# Reading a nanobody interface on a SnoaL-like domain

Target, a SnoaL-like domain-containing protein from Streptosporangiales: MKEHMMSREVAKEPRDLSRLFFERVNAGDVGGVVELFEPDAVSRFPDGTLAVGHDQLRAAFEELVASGVEFSAVDDRPSLVNGDLAMTSRHLPIGDVPVEVARRQADGSWRWVLDWANVLTS
Binder, the starting nanobody: QVQLQESGGGLVMTGGSLRLSCAVSGRIPDNTIMAWFRQAPGKEREFVSGMRWGSDPSYSADSVKDRFTISRDKTKNTVYLQMNSLKPEDTAVYYCAALTSRGYDYFNSAKAYDYWGQGTQVTVSS

Here is the predicted structure of the unmutated complex.
């Protein structure tokens, strides 16, 4: 059974990234959350600290999942796409506005490369 | 070491209003999430309303979103919960809480909060 791992859905469009992120956090799937980011992605958290690359992102998302939080579904704003780059954003319930840059991968899927968790500071 | 002290609870009639206060000792970083939770007898502690200390947007649970408003006064180092159109089901002990770690948006999970007040009782009678 466990020897044949099921493949995870990939983000076919930039807007799939946030949906998959929320679903995977809610399911406790830290590995699946990390896969939404490129190996060298940089995230800036609301306290201004950075996570650089998958190891640091994994540690941060392990903390998030351990908190027991469950996200409500949140629709993305329309993505801004230019070739292989996209900007994604949404309004979160607490009032945060994350903004991310995603990049198209060789297989046509999308992954986040930059993540500014909340561009609002006051 | 942050200390939280709630006040303003009491007995109020259905349809009435009440404002709770939460005095915060110590400096509060802007990314801190301040929140109100409540616990009715025999029930789990549940999220009511929250906001970041440094920004104006807030979020309230669906059951209270059009009736309760969280706010804060940075000069008084105080968080408030304005409760309007109170119902008997709002009867509970209300707790002020603060989340000071990285500030991820897991604000509605009691497990995530680092600091808690002692609580103040709100009783809504018919």
């Amino acid at each position: 059974m466990k020897e044949h791992m099921m493949s995870r859905e990939v983000a076919k469009e930039p807007r799939d990234l946030s949906r998959l992120f929320f679903e995977r956090v809610n399911a406790g799937d830290v590995g699946g959350v990390v896969e939404l980011f490129e190996p060298d992605a940089v995230s800036r958290f609301p306290d201004g600290t950075l996570a650089v690359g998958h190891d640091q992102l994994r540690a941060a998302f392990e903390e998030l999942v351990a908190s027991g939080v469950e996200f409500s579904a949140v629709d993305d704003r329309p993505s801004l796409v230019n070739g292989d780059l996209a900007m994604t954003s949404r309004h979160l319930p607490i009032g945060d506005v994350p903004v991310e840059v995603a990049r198209r991968q060789a297989d046509g899927s999308w992954r986040w490369v930059l993540d500014w968790a909340n561009v609002l500071t006051s | 070491q942050v200390q939280l002290q709630e006040s303003g609870g009491g007995l109020v009639m259905t349809g009435g209003s009440l404002r709770l206060s939460c005095a915060v000792s110590g400096r509060i970083p802007d990314n801190t999430i301040m929140a109100w939770f409540r616990q009715a007898p025999g029930k789990e502690r549940e999220f009511v309303s929250g906001m970041r200390w440094g920004s104006d947007p807030s979020y309230s649970a669906d059951s209270v979103k059009d009736r309760f408003t969280i706010s804060r006064d940075k000069t008084k180092n105080t968080v408030y919960l304005q409760m309007n159109s109170l119902k008997p089901e709002d009867t509970a002990v209300y707790y002020c809480a603060a989340l000071t770690s990285r500030g991820y948006d897991y604000f509605n999970s009691a497990k995530a909060y680092d600091y808690w007040g002692q609580g103040t009782q709100v009783t809504v009678s018919s």

Residues are numbered sequentially along each chain as shown, so the nanobody positions do not follow an antibody numbering scheme. Every structure here is a computed model, and whether a mutation strengthens, weakens or preserves binding is also judged by computation, not by experiment.

## The site on the target

The surface under study mixes greasy and polar ground. Phe22, Ala60, Leu64 and Ser67 come from helices, and Phe45 and Thr49 from strands. The rest lies in loops: Pro46 and Asp47; Gly68, Val69, Glu70 and Phe71; Arg90; Leu92 to Asp96; and Ala117 with Asn118. A binder here meets aromatic and aliphatic side chains, a few charges and exposed loop backbone. The starting nanobody has no trustworthy modelled placement on this surface, so its own contacts cannot be read at first.

## CDR3, positions 105 and 109

Problem: The first design carries p.Asp105Glu in CDR3 of the nanobody. The contacts of Asp105 are unknown, because the starting complex is not modelled with confidence. What does one extra carbon on an acidic side chain do?

Solution: The mutation is predicted to leave the stability of the complex about where it was, and the working design stays as it is. Glu105 has no reliable placement either, so no contact can be compared. The negative charge is kept, which may be why so little changes.

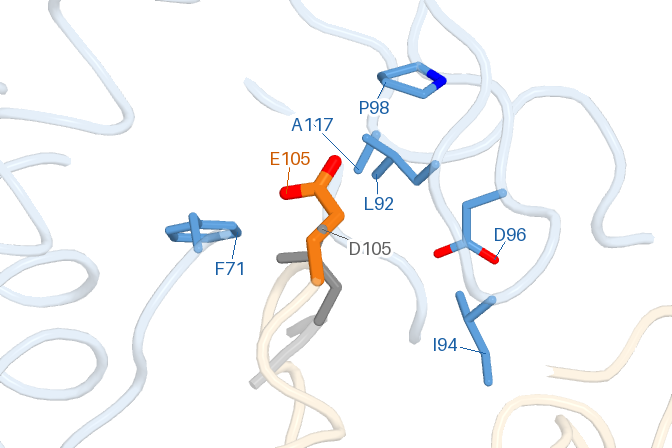
Close-up of p.Asp105Glu, with the old side chain in gray, the new one in orange and target residues including Phe71, Leu92, Ile94 and Asp96 in blue. In every panel, a dashed line is a polar contact in that particular model; some don't hold up in repeat predictions, and the text doesn't count them.

Problem: The next design carries p.Ser109Gln, also in CDR3. Ser109 is small and polar, and its contacts are equally unreadable. What might a longer polar side chain do?

Solution: This design is predicted to stabilize the complex, and p.Ser109Gln is carried forward. The complex can now be modelled with some confidence. Gln109 rests against Val69 and Glu70 of the target, and its side chain hydrogen-bonds to the backbone of Glu70. A likely reason is reach: glutamine extends an amide group further than serine extends its hydroxyl.

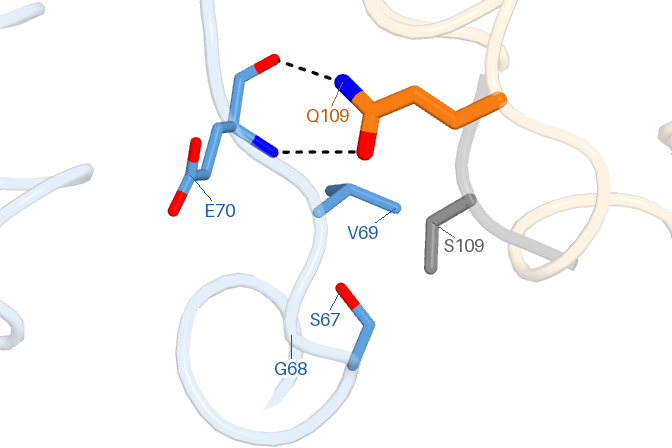
Close-up of p.Ser109Gln beside target residues Ser67, Gly68, Val69 and Glu70.

## CDR1, position 30

Problem: Now p.Asp30Thr is made in CDR1. In the working design, Asp30 makes no lasting contact with the target. Can a residue at the margin matter?

Solution: The mutation is predicted to destabilize the complex, so Asp30 stays. Thr30 makes no lasting contact either, and the contacts leave the loss unexplained. The change removes a negative charge, but nothing in the model ties that charge to a target residue.

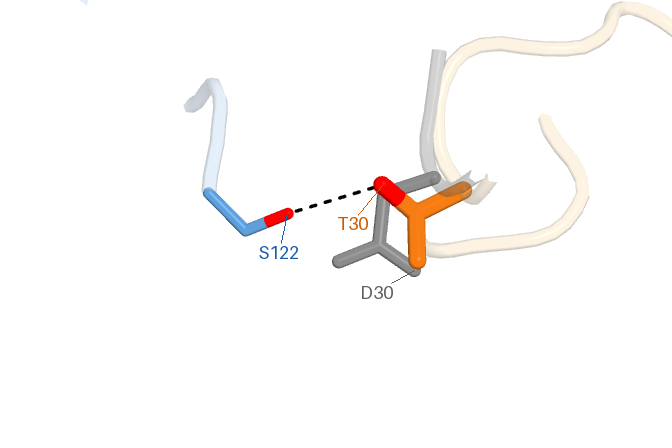
Close-up of p.Asp30Thr, with target residue Ser122 drawn.

## CDR2 and CDR3, positions 59 and 104

Problem: Two mutations arrive together: p.Tyr59Trp in CDR2 and p.Tyr104Phe in CDR3. Tyr59 lies against Pro93 and Ile94 of the target, while Tyr104 sits among Phe45, Pro46, Leu64 and Phe71. Both replacements are aromatic. Are they interchangeable with tyrosine?

Solution: The pair is predicted to destabilize the complex strongly, and neither mutation is kept. The confident placement disappears, so the new contacts of Trp59 and Phe104 cannot be read. One change adds bulk and the other removes a hydroxyl; either or both could be to blame, and this design cannot separate them.

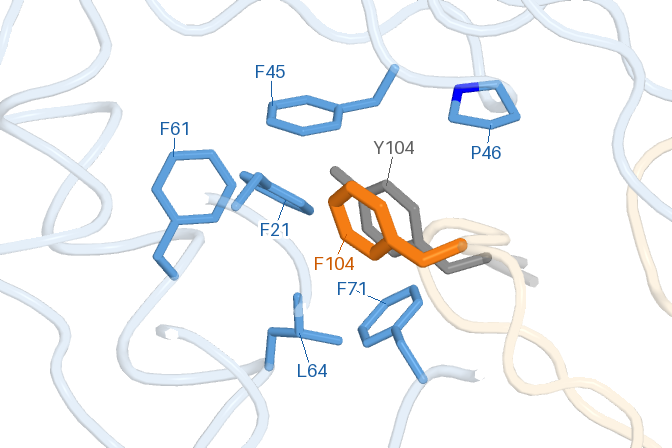
Close-up of p.Tyr104Phe, with target residues including Phe45, Pro46, Leu64 and Phe71.

## CDR1, position 33

Problem: The next mutation is p.Ile33Asn in CDR1. Ile33 makes only a slight contact with the target's Ile94. Is so light a touch worth keeping greasy?

Solution: The mutation is predicted to destabilize the complex, and Ile33 remains. No reliable placement is left from which to read contacts for Asn33. The probable reason is polarity: an amide side chain is a poorer partner for target Ile94 than another hydrocarbon.

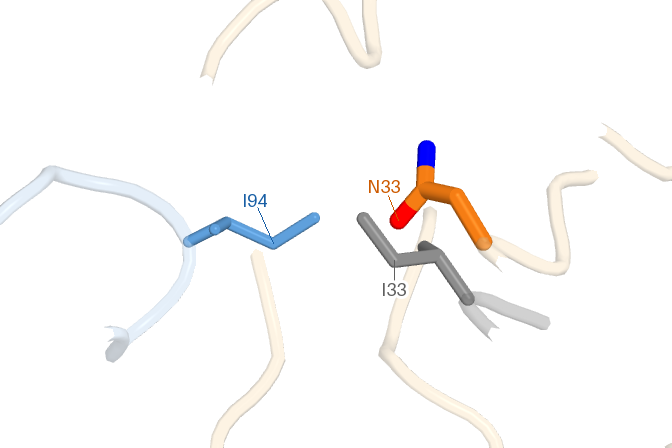
Close-up of p.Ile33Asn near target residue Ile94.

## CDR3, position 102

Problem: In this design p.Arg102Asn replaces a long, positively charged residue of CDR3. Arg102 lies against Phe45, hydrogen-bonds to Thr49 and forms a salt bridge with Glu63, all on the target. What is the cost of losing that charge?

Solution: Surprisingly little: the complex is predicted to be about as stable as before, and the working design keeps Arg102. Asn102 still touches Phe45 but loses the links to Thr49 and Glu63, as expected of a shorter, neutral side chain. Elsewhere, binder Tyr104 gains a contact with target Phe21, which may offset part of the loss.

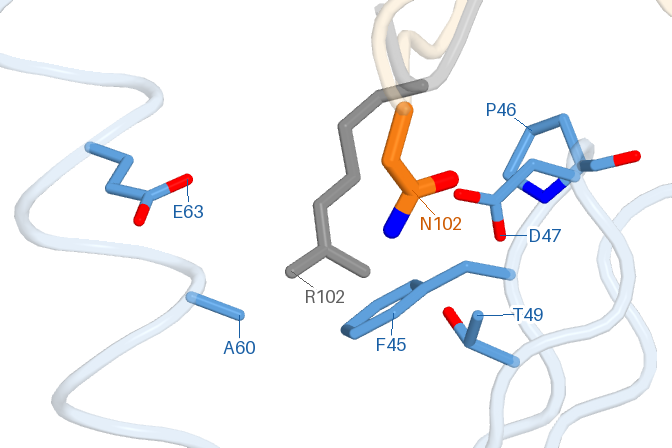
Close-up of p.Arg102Asn, with target residues including Phe45, Thr49 and Glu63.

## CDR1 and CDR2, positions 31 and 57

Problem: Another pair follows: p.Asn31Ser in CDR1 and p.Pro57Val in CDR2. Asn31 lies against Asp47 of the target, and Pro57 against Gly95. What happens when both are swapped for other modest side chains?

Solution: The pair is predicted to stabilize the complex, and both mutations are carried forward. Ser31 still touches Asp47 and Val57 still touches Gly95, while binder Tyr59 loses its contact with Ile94. The listed contacts therefore do not explain the gain, and the credit cannot be assigned to either mutation.

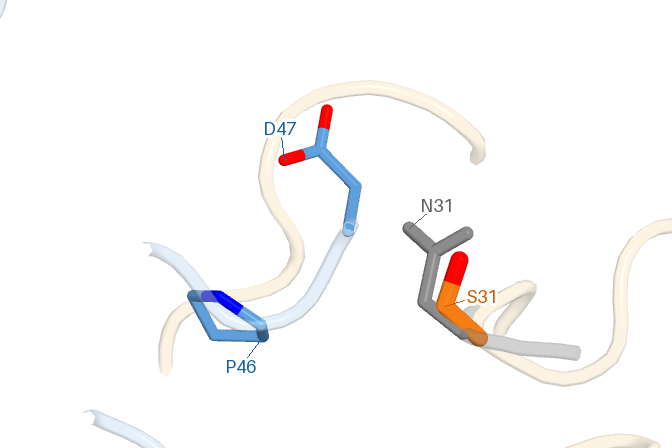
Close-up of p.Asn31Ser beside target residues Pro46 and Asp47.

## CDR2, position 51

Problem: Here p.Met51Asp puts an acidic residue into CDR2. Met51 only grazes the target's Ile94. Does a charge fit here?

Solution: The mutation is predicted to destabilize the complex strongly, so Met51 stays. The model loses its confident placement, and Asp51 has no readable contacts. The likely problem is the negative charge, which gains nothing from a hydrocarbon neighbor such as Ile94.

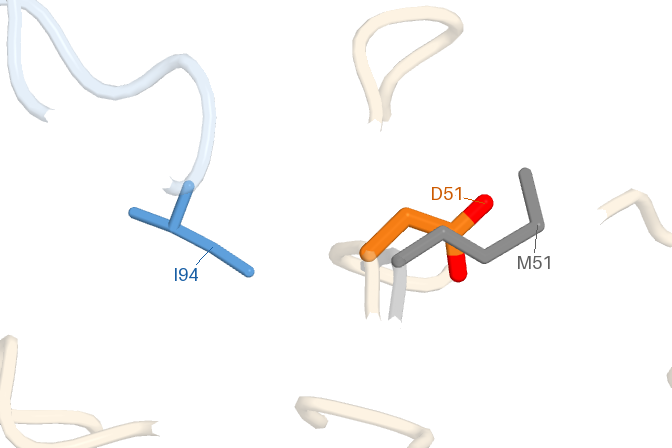
Close-up of p.Met51Asp near target residue Ile94.

## CDR3, positions 104 and 106

Problem: The next design carries p.Tyr104Gln. In the current model Tyr104 lies against Phe71 and Ala117 of the target. Can a polar, non-aromatic side chain take its place?

Solution: It can: the mutation is predicted to stabilize the complex, and Gln104 joins the working design. It touches Pro46, Leu92 and Asp96, and its side chain hydrogen-bonds to Asp96 and to the backbone of Ala117. The exchange costs a contact between binder Asp105 and target Pro93, and a hydrogen bond from binder Lys111 to the backbone of Gly68. The new polar links probably outweigh these losses.

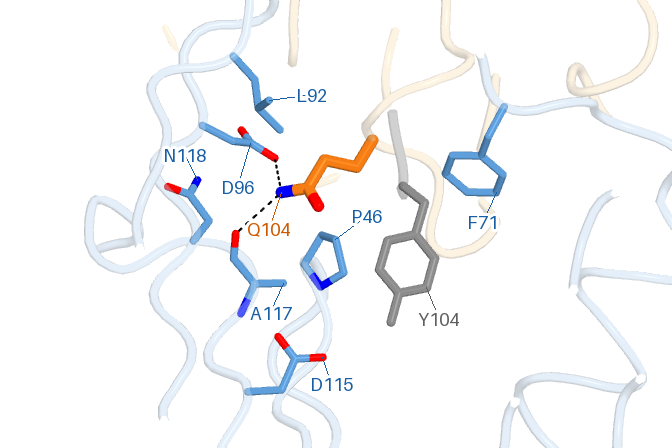
Close-up of p.Tyr104Gln, with target residues including Pro46, Phe71, Leu92, Asp96 and Ala117.

Problem: Two positions along, p.Tyr106Phe removes a single hydroxyl. Tyr106 is nestled against Leu64, Val69 and Phe71 of the target. Is the ring enough?

Solution: The mutation is predicted to destabilize the complex strongly, and Tyr106 is retained. Yet Phe106 keeps all three contacts and adds Glu70, while binder Asp105 gains Leu92. The contacts do not account for the result. Since only the hydroxyl is gone, it presumably matters in some way the contact list misses.

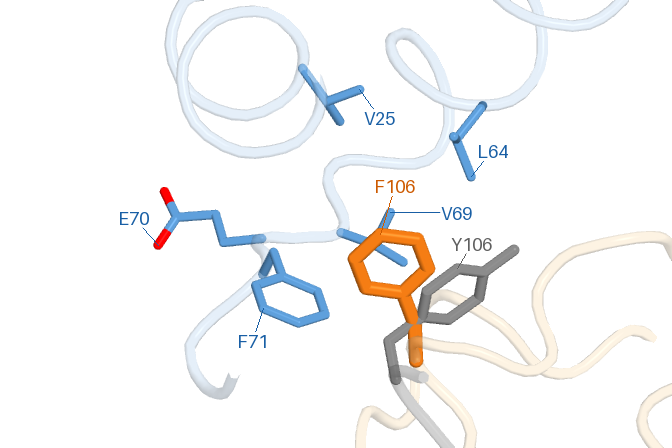
Close-up of p.Tyr106Phe, with target residues including Leu64, Val69, Glu70 and Phe71.

## CDR3 and CDR2, positions 102, 104, 106 and 52

Problem: This design combines p.Arg102Lys with p.Tyr106Phe. Arg102 now touches Phe45 and hydrogen-bonds to Thr49 on the target; Tyr106 sits against Leu64, Val69 and Phe71. What does the pair do?

Solution: Together they are predicted to destabilize the complex, and neither is adopted. Lys102 keeps Phe45 but loses Thr49, while Phe106 keeps its three contacts. Binder Asp105 gains Leu92, and Lys111 gains a hydrogen bond to the backbone of Gly68, without rescuing the design. The lost Thr49 bond may contribute, but the pair leaves the shares unresolved.

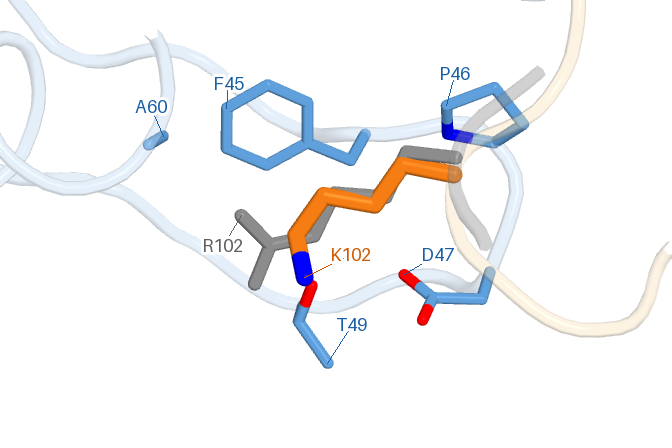
Close-up of p.Arg102Lys, with target residues including Phe45 and Thr49.

Problem: Now p.Arg52Lys in CDR2 is paired with p.Gln104Thr in CDR3. Arg52 forms a salt bridge with the target's Asp96. Gln104 touches Pro46, Leu92 and Asp96, and hydrogen-bonds to Asp96 and the backbone of Ala117. Which of these links survive?

Solution: The pair is predicted to destabilize the complex, and the working design is unchanged. Lys52 keeps the salt bridge and also lies against Asp96. Thr104 keeps Pro46 and both kinds of contact with Asp96, but loses Leu92 and Ala117, plausibly because threonine is shorter. Binder Arg102 also loses Thr49, while Asp105 gains Leu92. The blame cannot be divided with certainty.

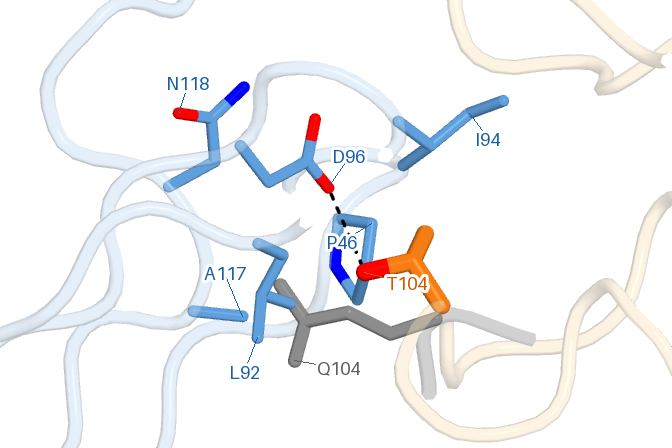
Close-up of p.Gln104Thr, with target residues including Pro46, Leu92, Asp96 and Ala117.

Problem: This time p.Arg102Lys stands alone. Arg102 still touches Phe45 and hydrogen-bonds to Thr49. Does the positive charge suffice by itself?

Solution: It does not appear to: the mutation is predicted to destabilize the complex, and Arg102 stays. Lys102 keeps Phe45 and loses Thr49, even as binder Asp105 gains Leu92 and Lys111 gains Val69 and the backbone of Gly68. The missing Thr49 bond may be part of the reason, but not plainly all of it, since Asn102 lost the same bond in an earlier background at little predicted cost.

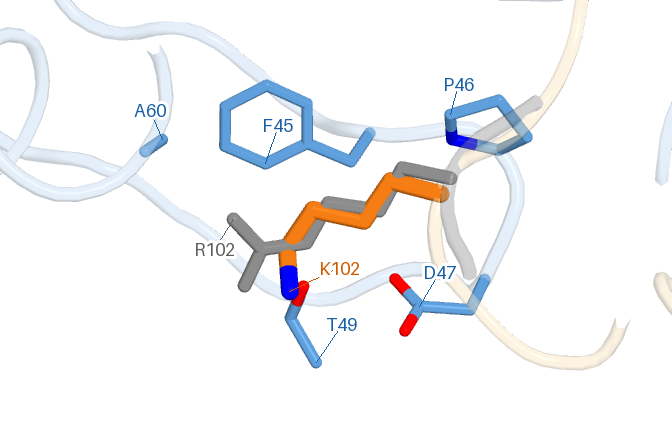
Close-up of p.Arg102Lys on its own, with target residues including Phe45 and Thr49.

Problem: The next pair, p.Gln104Tyr and p.Gln109Ser, restores the starting residues at both positions. Gln104 holds Pro46, Leu92, Asp96 and the backbone of Ala117; Gln109 touches Val69 and hydrogen-bonds to the backbone of Glu70. Does the interface tolerate the return?

Solution: The pair is predicted to destabilize the complex, and both glutamines stay. The nanobody shifts on the target. Tyr104 now hydrogen-bonds to Glu63 and touches Leu64, and Ser109 hydrogen-bonds to the backbone of Gly68. Binder Arg102 gains a salt bridge with Glu63 and a backbone-to-backbone hydrogen bond with Asp47, and Asp105 trades Phe71 for Leu92. Ile33 loses Ile94. The new links seem not to repay the old ones, though the shift prevents a residue-by-residue account.

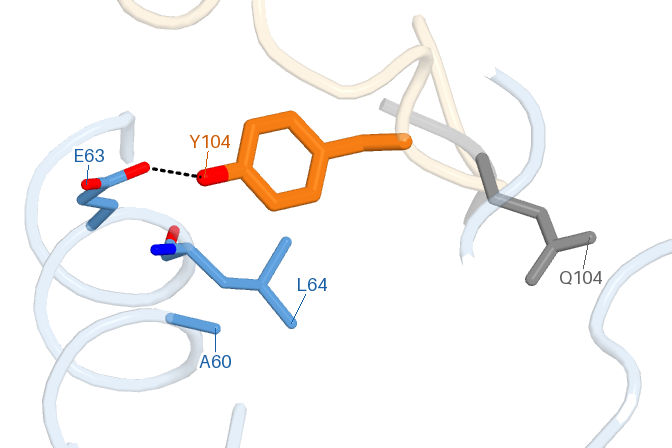
Close-up of p.Gln104Tyr, with the old binder laid onto the new pose and target residues Ala60, Glu63 and Leu64.

Problem: Here p.Arg52Lys is joined by p.Tyr106Phe. Arg52 is salt-bridged to target Asp96, and Tyr106 rests on Leu64, Val69 and Phe71. Do two conservative changes add up to a harmless one?

Solution: The pair is predicted to destabilize the complex and is set aside. Lys52 keeps its salt bridge and adds contact with Asp96; Phe106 keeps its neighbors and adds Glu70. Binder Gln104, however, loses its hydrogen bond to Asp96. That may contribute, but the mutations cannot be separated here.

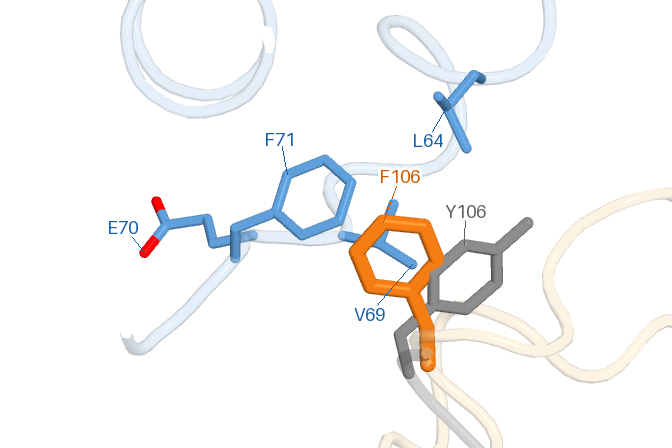
Close-up of p.Tyr106Phe, with target residues Leu64, Val69, Glu70 and Phe71.

Problem: Another combination sets p.Arg102Lys beside p.Gln104Thr. Arg102 offers its contact with Phe45 and its bond to Thr49; Gln104 offers its contacts and two hydrogen bonds around Asp96 and Ala117. What remains?

Solution: The two together are predicted to destabilize the complex, and the working design stands. Lys102 retains only Phe45. Thr104 still touches Pro46 and Asp96 but loses Leu92 and both hydrogen bonds. Fewer polar links is a reasonable explanation, with the shares of the two mutations unknown.

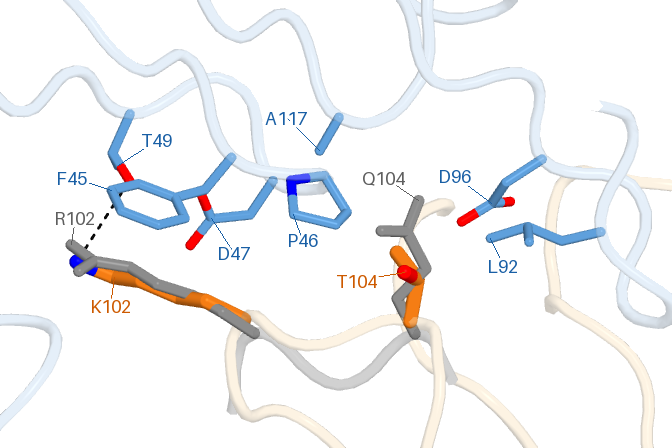
Close-up of p.Arg102Lys and p.Gln104Thr, with target residues including Phe45, Thr49, Leu92, Asp96 and Ala117.

## CDR2, position 57

Problem: Finally for CDR2, p.Val57Trp replaces a compact side chain with a very large one. Val57 lies against Gly95 of the target. Is there room?

Solution: The mutation is predicted to destabilize the complex strongly, and Val57 stays. The confident placement is lost, so Trp57 has no readable contacts. Size is the likely culprit: an indole may be too bulky for a spot that valine fills.

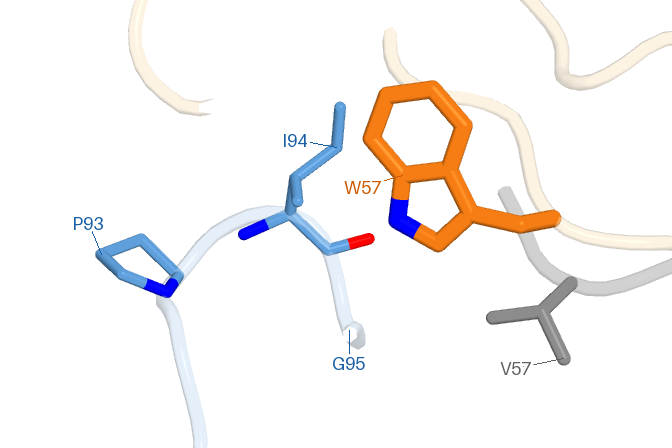
Close-up of p.Val57Trp, with target residues Pro93, Ile94 and Gly95.

## The final design

The best design carries p.Asn31Ser, p.Pro57Val, p.Tyr104Gln and p.Ser109Gln. It is predicted to form a far more stable complex than the starting nanobody, although its modelled interface earns only moderate confidence.

Final nanobody: QVQLQESGGGLVMTGGSLRLSCAVSGRIPDSTIMAWFRQAPGKEREFVSGMRWGSDVSYSADSVKDRFTISRDKTKNTVYLQMNSLKPEDTAVYYCAALTSRGQDYFNQAKAYDYWGQGTQVTVSS

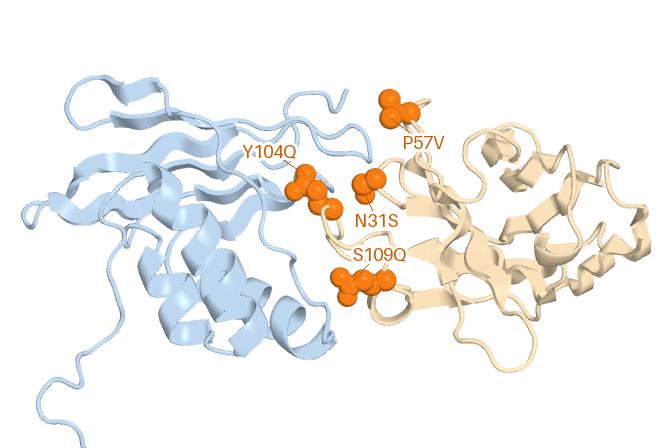
The whole final complex, with the target in pale blue, the binder in pale orange and the side chains that differ from the start as orange spheres.

## What this target wants from a binder

The predictions favor a CDR3 that carries most of the interface. Position 109 favors glutamine, long enough to reach the backbone of target Glu70. Position 104 also favors glutamine, which links to Asp96 and the backbone of Ala117; tyrosine is predicted to be weaker there, while phenylalanine and threonine fare poorly only in pairs, so their own effects are less certain. Position 106 wants tyrosine against Leu64, Val69 and Phe71, hydroxyl included. Position 102 favors arginine over lysine, although asparagine costs little in an earlier background. At 105, an acidic residue suits: in the final model Asp105 pairs with target Arg90, and glutamate scarcely alters the starting design.

Around this core, the predictions favor nonpolar side chains at 33 and 51, near Ile94, and a compact one at 57, beside Gly95. Phe107 adds greasy contact with Pro93 and Ile94, though it is never varied. Arg52 pairs with Asp96; lysine can keep that pairing, but is never tested alone. Serine at 31 is acceptable alongside valine at 57. Tyr59 and Asp30 are best left alone, the first on evidence from a pair, the second for reasons the contacts do not show.

What to avoid is an acidic or amide side chain facing Ile94, a bulky ring at Gly95, and the assumption that a preserved contact means preserved binding: Phe106 keeps its neighbors and is still predicted to do worse.